The starting design is an antibody Fv that sits against the strands and loops of its target, a bacterial YwqK family antitoxin, mainly through heavy CDR-H2 and CDR-H3.

Target sequence: MGAEEFGGDGVHVERHRDGSVRARGPVLDGKPEGYWEWFRLDGTKLRSGHFTDGEPVGEWATYDRQGRLYKTTQR

Starting design: VH: QVQLVQSGAEVKKPGSSVKVSCKASGGSSDYYTTSWVRQAPGQGLEYLGEVNVDYDSLNYNKKFKGRVTITADKSTSTAYMELSSLRSEDTAVYYCARGIYNFSKLGRTSSYWGQGTMVTVSS VL: DVVMTQSPLSLPVTLGQPASISCRSSQSVVDSNGNNLLNWFQQRPGQSPRRLIYKASNRDSGVPDRFSGSGSGTDFTLKISRVEAEDVGVYYCMQDLHAPDTFGQGTKLEIK

A model of the two together, with the target as the first chain:
Amino acid sequence: MGAEEFGGDGVHVERHRDGSVRARGPVLDGKPEGYWEWFRLDGTKLRSGHFTDGEPVGEWATYDRQGRLYKTTQR
Amino acid sequence: QVQLVQSGAEVKKPGSSVKVSCKASGGSSDYYTTSWVRQAPGQGLEYLGEVNVDYDSLNYNKKFKGRVTITADKSTSTAYMELSSLRSEDTAVYYCARGIYNFSKLGRTSSYWGQGTMVTVSS
Amino acid sequence: DVVMTQSPLSLPVTLGQPASISCRSSQSVVDSNGNNLLNWFQQRPGQSPRRLIYKASNRDSGVPDRFSGSGSGTDFTLKISRVEAEDVGVYYCMQDLHAPDTFGQGTKLEIK
């Protein structure tokens, strides 16, 4: 399921309908790996966090529209 | 599981407006896109537009020339679609649908549909 | 707008036999990651649509594995390996790469 969606290794980018970046991060062995970022339509960061072997790990951050840390969640 | 409940059927005169609501209950999700699709009697499906207040995205089918206004109130988990300057050809069932995004399962969304709202436009 | 063309528009099938529905788009629906943004929906009589397949070949949760999607670029197929009575309804393909989202005309599946 996740492996098919990501294809091969490297940096994966998902886009909003207008072509701007919605999400990006590394893929290893068909799974998300390392640091991932999510963005609003205007390019401001919405959320970030890390994956290991396809699973969320560590501290995940959510940002307000001014780019300030709004909330953290421990994974 | 998420349930989407839409407002009740409406009978409208040409030239007026209608506003259909779509409220989600059940489940828990931080982020979702609400789309609106209509179906005229005996016809196929037609996309009207969508909103996601978390990503600040809003898209409309330009076929409607600005007659569609889509909004959402995250505090009540309710989305709205307003269609103005109604014509007889706007008679249709209007559906809301939600794609719920789960950051922990990157790239996977769930899809849920409301029961539909019949809007009849007659003189 | 991208035109989605389905065939056949009416599909009578004997219970237990396979069914196949074709969908062609007027433009490629492949995104920058190589994903085919092509979806299949089922609408049973009197019900709301239900998504069966996303990204051409991925079944939604709870969709029986007798449903499968295939194809790429502009040509796509929905297959039902063995048709059951509850499969009666109208099937729509839909692309969501090019704004606005567009649906095929629908294929009415009936048991003969």
């Amino acid at each position: 399921m996740g492996a098919e969606e990501f294809g091969g290794d490297g940096v994966h980018v998902e886009r909003h309908r207008d072509g701007s970046v919605r999400a990006r991060g590394p893929v290893l062995d068909g799974k998300p790996e390392g640091y991932w970022e999510w963005f609003r339509l205007d390019g401001t960061k919405l959320r970030s966090g890390h994956f290991t072997d396809g699973e969320p790990v560590g501290e995940w951050a959510t940002y307000d529209r001014q780019g300030r840390l709004y909330k953290t969640t421990q994974r | 599981q998420v349930q989407l409940v839409q407002s009740g059927a409406e009978v409208k005169k040409p030239g007026s407006s209608v506003k259909v609501s779509c409220k989600a209950s059940g489940g828990s999700s931080d982020y979702y896109t609400t789309s609106w699709v209509r179906q005229a009697p005996g016809q196929g499906l037609e996309y009207l537009g969508e909103v996601n207040v978390d990503y600040d995205s809003l898209n409309y089918n330009k076929k409607f020339k600005g007659r569609v206004t889509i909004t959402a109130d995250k505090s009540t988990s309710t989305a709205y679609m307003e269609l103005s300057s109604l014509r007889s050809e706007d008679t249709a069932v209007y559906y809301c649908a939600r794609g719920i995004y789960n950051f922990s399962k990157l790239g996977r969304t769930s899809s849920y549909w409301g029961q539909g709202t019949m809007v009849t436009v007659s003189s | 707008d991208v035109v989605m063309t389905q065939s056949p528009l009416s599909l009578p099938v004997t219970l237990g036999q396979p069914a196949s529905i074709s969908c062609r788009s007027s433009q490629s629906v492949v995104d920058s990651n190589g994903n085919n943004l092509l979806n299949w929906f089922q609408q049973r009589p009197g019900q709301s649509p239900r998504r069966l397949i996303y990204k051409a070949s991925n079944r939604d949760s709870g969709v029986p594995d007798r449903f499968s999607g295939s194809g790429s670029g502009t040509d796509f197929t929905l297959k039902i390996s063995r048709v059951e009575a509850e499969d009666v309804g109208v099937y729509y393909c839909m692309q969501d790469l090019h704004a606005p989202d567009t649906f095929g005309q629908g294929t009415k599946l009936e048991i003969k």

All structures and binding effects described here are inferred by computation, not observed in experiments. Numbering is sequential along each chain. Binder residues are marked heavy or light, and all others belong to the target.

Heavy Tyr101, Phe103 and Leu106 gather around target Trp38, while heavy Tyr55 lies against target His16, Arg22, Phe39 and Leu46. Heavy Glu50 and light Asp101 form salt bridges with target Arg17, as heavy Asp56 does with target Arg65. Each mutant is compared with the reference, the best design so far.

## Mutant 1

Problem: Heavy Tyr31 in CDR-H1 rests on target Leu46. What does heavy Tyr31Phe do?

Solution: Predicted affinity is essentially unchanged. The ring now meets target Trp38, Leu46 and Arg47, while heavy Tyr55 loses target Phe39. The hydroxyl appears dispensable, but the reference stays.

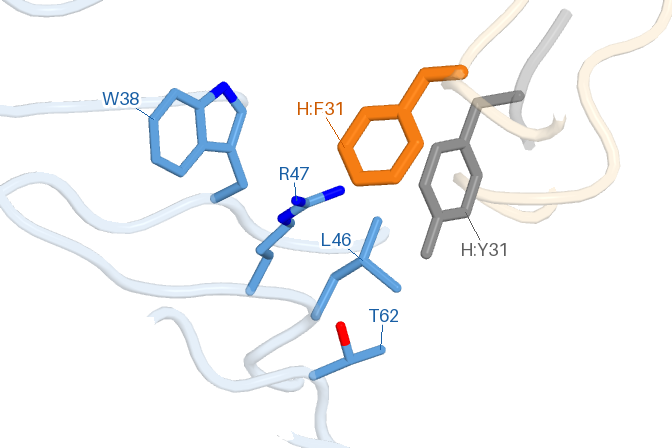
Heavy Tyr31Phe, with the old side chain gray, the new one orange, and target Trp38, Leu46, Arg47 and Thr62 blue. These views use one predicted model apiece and draw its polar contacts as dashes; the discussion ignores those that don't recur across predictions.

## Mutant 2

Problem: Heavy Phe103 in CDR-H3 lies against target Trp38 and Arg47. How does heavy Phe103Asp fare?

Solution: It scores about level with the reference. The aspartate finds no lasting partner, the binder shifts, and heavy Asn59 settles against target Arg17. That rearrangement may offset the lost ring.

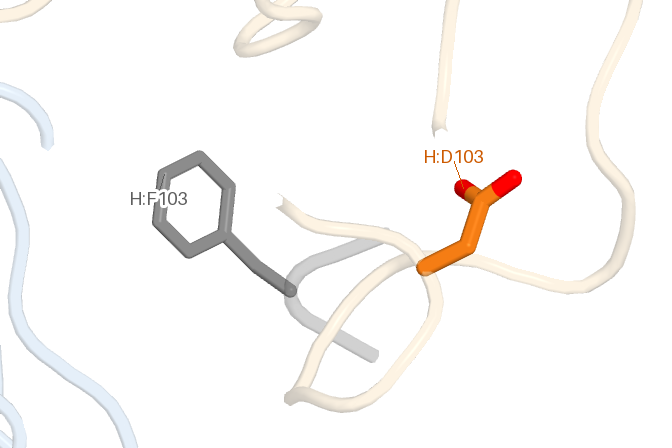
Heavy Phe103Asp, with the old binder overlaid on the new pose and no target residue near enough to draw.

## Mutant 3

Problem: Heavy Asp56 pairs with target Arg65, heavy Tyr101 packs and hydrogen-bonds with target Trp38, and light framework Tyr54 grazes target Met1 and Glu5. What follows from heavy Asp56Trp + heavy Tyr101Arg + light Tyr54His?

Solution: Predicted affinity falls sharply, and no reliable pose emerges. Losing both a salt bridge and aromatic packing is a plausible cause, though no single mutation can be blamed.

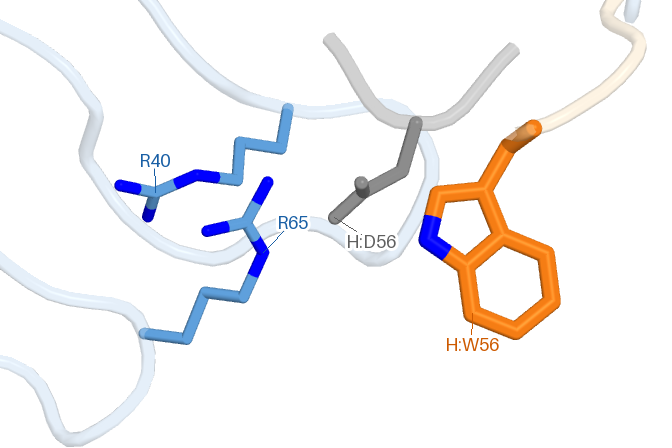
Heavy Asp56Trp, overlaid on the earlier pose, with target Arg40 and Arg65.

## Mutant 4

Problem: Heavy Ser57 in CDR-H2 brushes target Leu41, and light Asp101 in CDR-L3 pairs with target Arg17. What happens with heavy Ser57Asn + light Asp101Glu?

Solution: The pair is predicted to impair binding, and the binder's placement is uncertain. Glutamate keeps the charge but may be too long for the salt bridge, or the asparagine may be responsible.

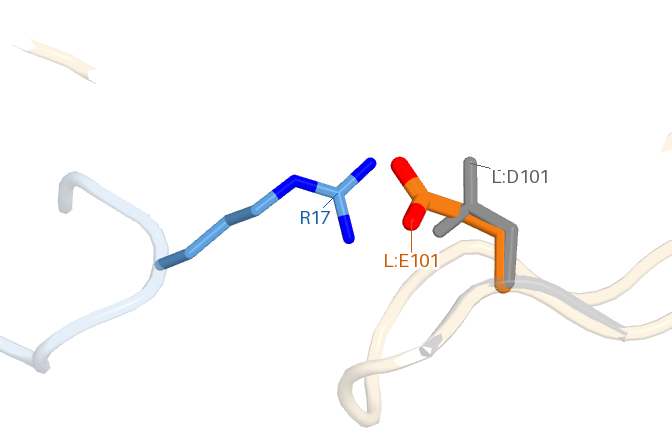
Light Asp101Glu, overlaid on the earlier pose, with target Arg17.

## Mutant 5

Problem: Heavy Phe103 contacts target Trp38 and Arg47, while heavy Gly107 has no stable partner. Light Asn33 in CDR-L1 touches target His12 and hydrogen-bonds to the target Val13 backbone. How does heavy Phe103Tyr + heavy Gly107Tyr + light Asn33Ser compare?

Solution: It scores below the reference, with no dependable pose to inspect. Replacing glycine may restrict CDR-H3, and serine may not reach the target backbone, but the effects cannot be separated.

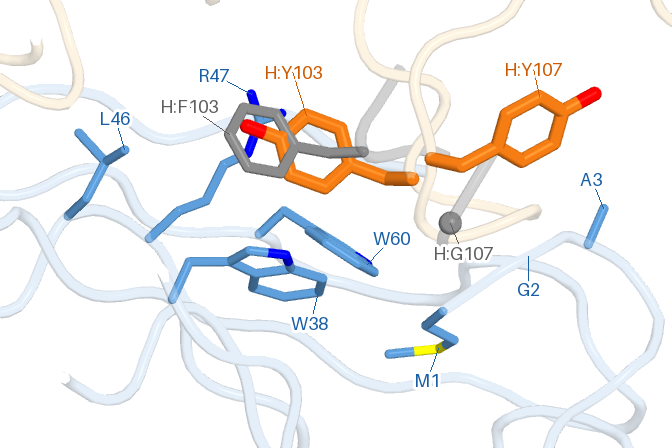
Heavy Phe103Tyr + heavy Gly107Tyr, with target residues including Trp38, Leu46, Arg47 and Trp60.

## Mutant 6

Problem: Heavy Arg108 in CDR-H3 makes no persistent contact with the target. What does heavy Arg108Phe do?

Solution: Predicted affinity rises, and this mutant becomes the reference. The ring only grazes target Arg22, and light Lys55 gains a salt bridge to target Glu4. Direct packing explains little; removing a positive charge near an arginine-rich surface may be what helps.

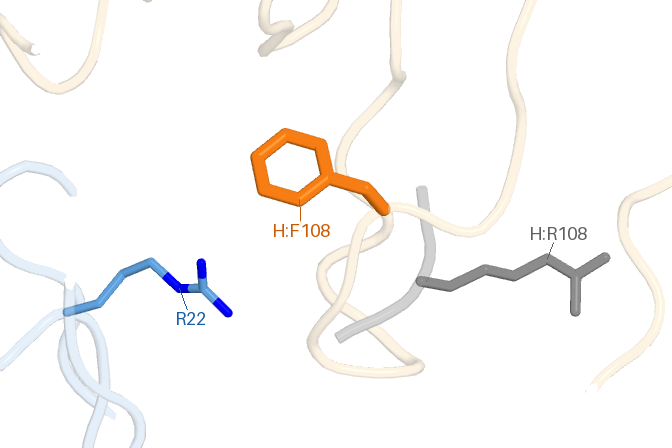
Heavy Arg108Phe near target Arg22, with the old binder overlaid on the new pose.

## Mutant 7

Problem: Heavy Phe103 still rests on target Trp38 and Arg47. What comes of heavy Phe103Trp?

Solution: Predicted affinity holds roughly steady, and the mutation is not kept. The larger ring also reaches target Trp60, while the light Lys55 salt bridge and a heavy Ser104 contact disappear. With both aspartate and tryptophan tolerated, this position seems permissive.

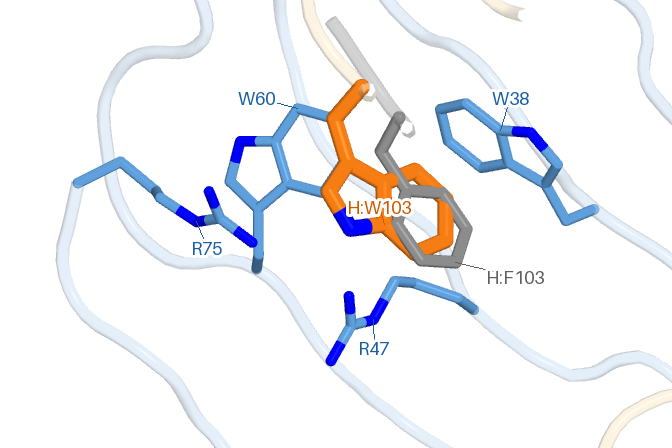
Heavy Phe103Trp with target Trp38, Arg47, Trp60 and Arg75.

## Mutant 8

Problem: Light Tyr54 now has no regular target partner, and light Asp101 pairs with target Arg17. How does light Tyr54Phe + light Asp101Tyr fare?

Solution: It scores far below the reference and cannot be placed with confidence. Trading the acid beside target Arg17 for a bulky neutral ring is the likelier cause, though neither mutation is tested alone.

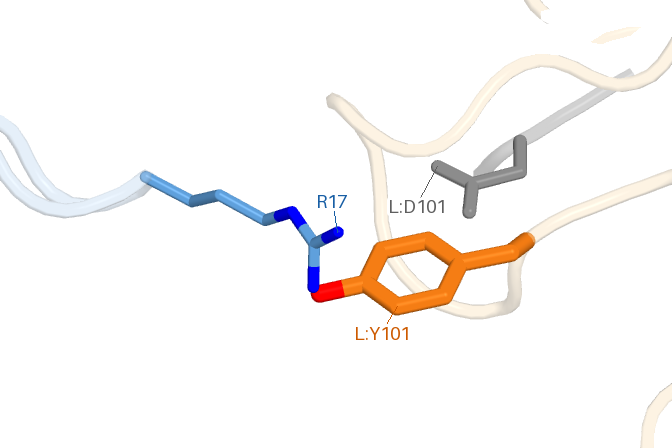
Light Asp101Tyr with target Arg17.

## Mutant 9

Problem: Heavy Asp56 in CDR-H2 pairs with target Arg65 but sits near the like-charged target Asp42. What is the net effect of heavy Asp56Tyr?

Solution: Predicted affinity falls. Tyrosine lies against target Arg40, Asp42 and Arg65 and hydrogen-bonds to the last. These contacts apparently do not make up for the lost charge pair.

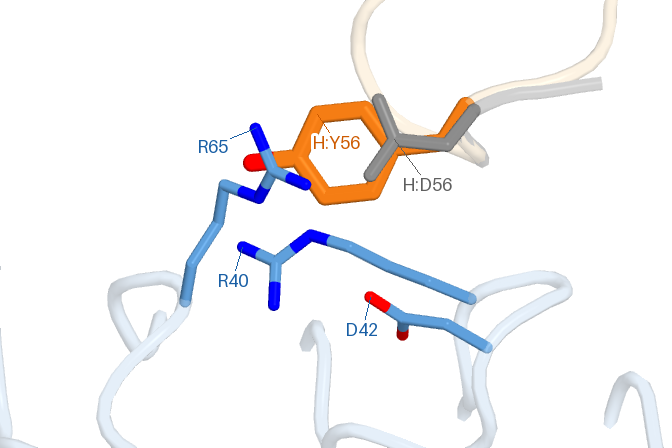
Heavy Asp56Tyr with target Arg40, Asp42 and Arg65.

## Mutant 10

Problem: Heavy Glu50 in CDR-H2 forms a salt bridge with target Arg17. What does heavy Glu50Tyr do?

Solution: The mutation is predicted to impair binding. Tyrosine hardly reaches target Arg17, although light Asp96 gains a backbone hydrogen bond to it. The arginine seems to prefer having both acidic partners.

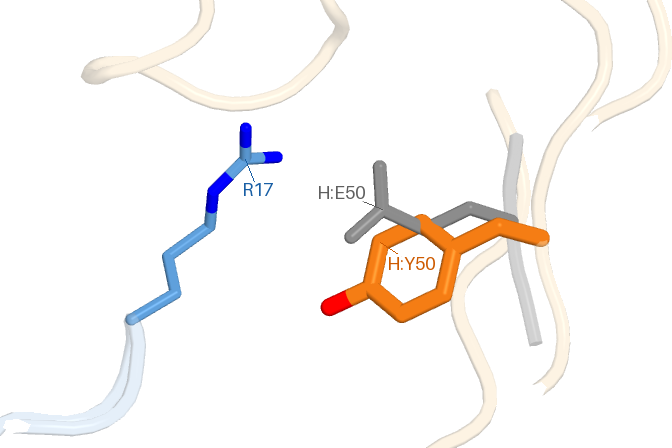
Heavy Glu50Tyr with target Arg17.

## Mutant 11

Problem: Light Asn33 contacts target His12 and hydrogen-bonds to the target Val13 backbone. How does light Asn33Tyr compare?

Solution: It scores below the reference. Tyrosine exchanges both contacts for packing and a hydrogen bond with target Arg15. The compact amide probably suits this strand's backbone better.

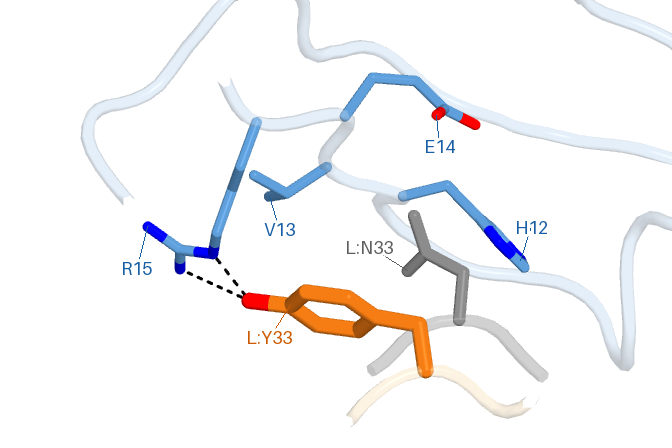
Light Asn33Tyr with target His12, Val13, Glu14 and Arg15.

## Mutant 12

Problem: Heavy Tyr101, Phe103 and Leu106 all touch target Trp38. The phenylalanine also meets target Arg47, and the leucine target Phe6, Pro32 and Trp36. What follows from heavy Tyr101Ile + heavy Phe103Gln + heavy Leu106Ile?

Solution: Predicted affinity falls steeply. Heavy Ile101 loses touch with the target, heavy Gln103 hydrogen-bonds to target Arg47 and Arg75, and heavy Ile106 keeps the leucine's partners and adds target Phe51. The tyrosine's lost packing and hydrogen bond are likely culprits, though isoleucine's branching at heavy 106 could also matter.

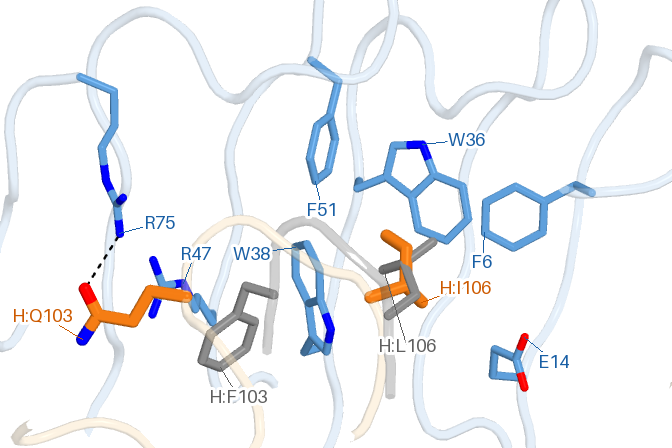
Heavy Leu106Ile + heavy Phe103Gln, with target residues including Trp36, Trp38, Arg47, Phe51 and Arg75.

## Mutant 13

Problem: Heavy Tyr31 rests on target Leu46, and heavy Asn59 in CDR-H2 skims target Arg17. What happens with heavy Tyr31Met + heavy Asn59Arg?

Solution: The pair is predicted to improve binding and is carried forward. Methionine only brushes target Leu46, and the new arginine lies against target Arg17 despite their like charges. The benefit may be indirect: heavy Asp30 gains a salt bridge to target Arg47, and light Asp96 a backbone hydrogen bond to target Arg17.

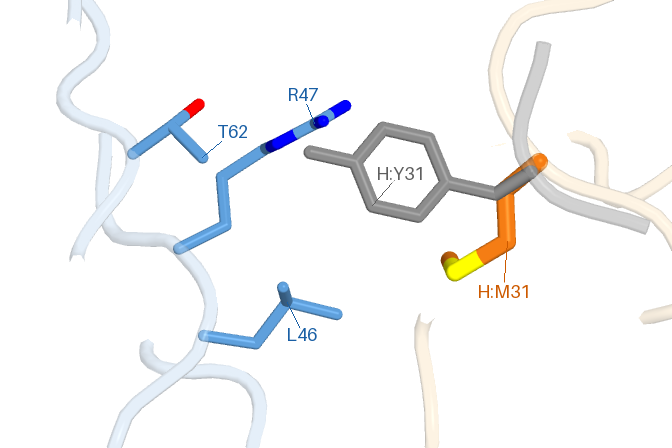
Heavy Tyr31Met with target Leu46, Arg47 and Thr62.

## Mutant 14

Problem: Heavy Tyr55 in CDR-H2 sits among target His16, Arg22 and Leu46, with a backbone-to-backbone hydrogen bond to target Leu41. What does heavy Tyr55Phe do?

Solution: Predicted affinity rises, giving a new reference. Phenylalanine keeps those contacts and adds target Trp38. Elsewhere, heavy Tyr101 reaches target Arg22 and heavy Lys105 pairs with target Glu5. Without its hydroxyl, the ring may settle more easily into this partly nonpolar site.

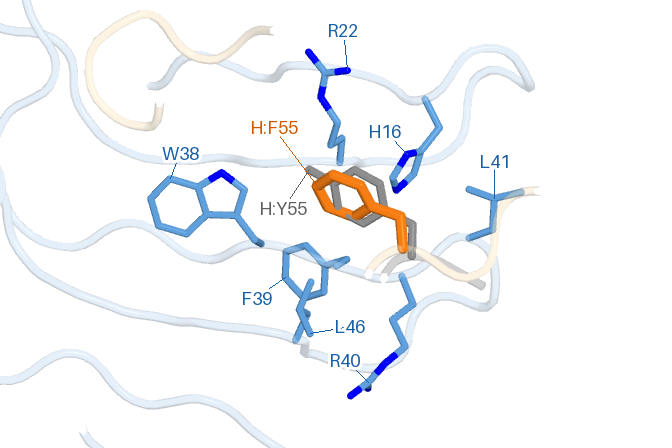
Heavy Tyr55Phe, with target residues including His16, Arg22, Trp38, Leu41 and Leu46.

## Mutant 15

Problem: Heavy Leu106 contacts target Phe6, Glu14, Pro32 and Trp36 and makes a backbone hydrogen bond to target Arg22. How does heavy Leu106Val fare?

Solution: It scores far below the reference. Valine retains only target Pro32 and Trp36, and the contacts just gained by heavy Tyr101 and Lys105 vanish. The shorter side chain probably cannot span this patch and hold the loop in place.

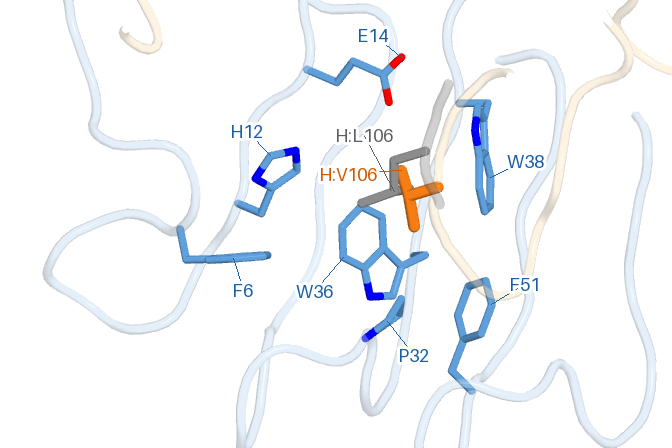
Heavy Leu106Val, with target residues including Phe6, Glu14, Pro32, Trp36 and Trp38.

## Mutant 16

Problem: Heavy Met31 now lies against target Leu46 and Arg47, heavy Arg59 against target Arg17, and light Ala99 in CDR-L3 has no lasting partner. What comes of heavy Met31Val + heavy Arg59Asn + light Ala99Met?

Solution: The mutant scores above the reference and replaces it. Light Met99 packs against target Arg17, while the valine and restored asparagine make only glancing contacts and the heavy Asp30 salt bridge goes. New packing and relief of charge repulsion may both contribute, but neither is isolated.

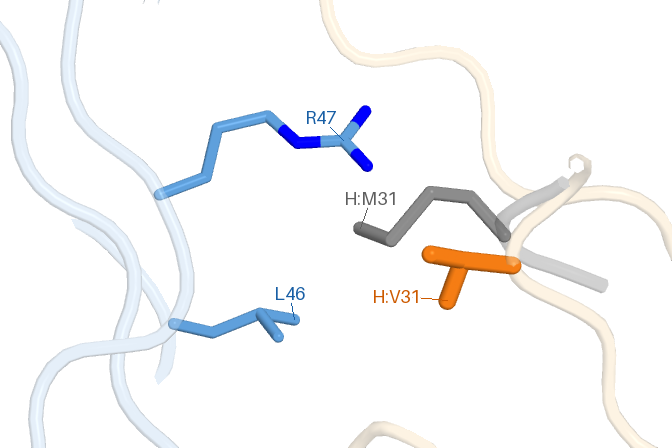
Heavy Met31Val with target Leu46 and Arg47.

## What this target wants

The best design is mutant 16, which carries heavy Tyr31Val + heavy Tyr55Phe + heavy Arg108Phe + light Ala99Met. Its predicted affinity is far above that of the start, and its interface is modelled with confidence.

Final design: VH: QVQLVQSGAEVKKPGSSVKVSCKASGGSSDVYTTSWVRQAPGQGLEYLGEVNVDFDSLNYNKKFKGRVTITADKSTSTAYMELSSLRSEDTAVYYCARGIYNFSKLGFTSSYWGQGTMVTVSS VL: DVVMTQSPLSLPVTLGQPASISCRSSQSVVDSNGNNLLNWFQQRPGQSPRRLIYKASNRDSGVPDRFSGSGSGTDFTLKISRVEAEDVGVYYCMQDLHMPDTFGQGTKLEIK

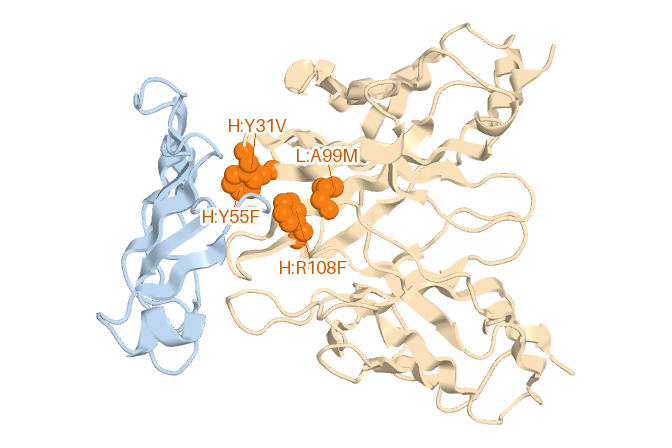
The final complex, with the target pale blue, the binder pale orange and side chains that differ from the start as orange spheres.

The predictions favor acids facing the target's arginines: heavy Glu50 and light Asp101 at target Arg17, and heavy Asp56 at target Arg65. They also favor well-fitted nonpolar groups, with heavy Phe55 against target His16, Arg22 and Leu46, heavy Tyr101 on target Trp38, and heavy Leu106 reaching target Trp36 and Trp38. Light Asn33 supplies a small amide for the target Val13 backbone, and light Met99 adds packing on target Arg17. Support for light Asp101, light Met99 and heavy Tyr101 comes only from combined mutations.

Phenylalanine is preferred to arginine at heavy 108, while heavy 31 and 103 appear to accept varied side chains. The predictions argue against shortening heavy Leu106 to valine and against replacing the salt-bridging acids or light Asn33 with bulky aromatics, even where the ring makes new contacts.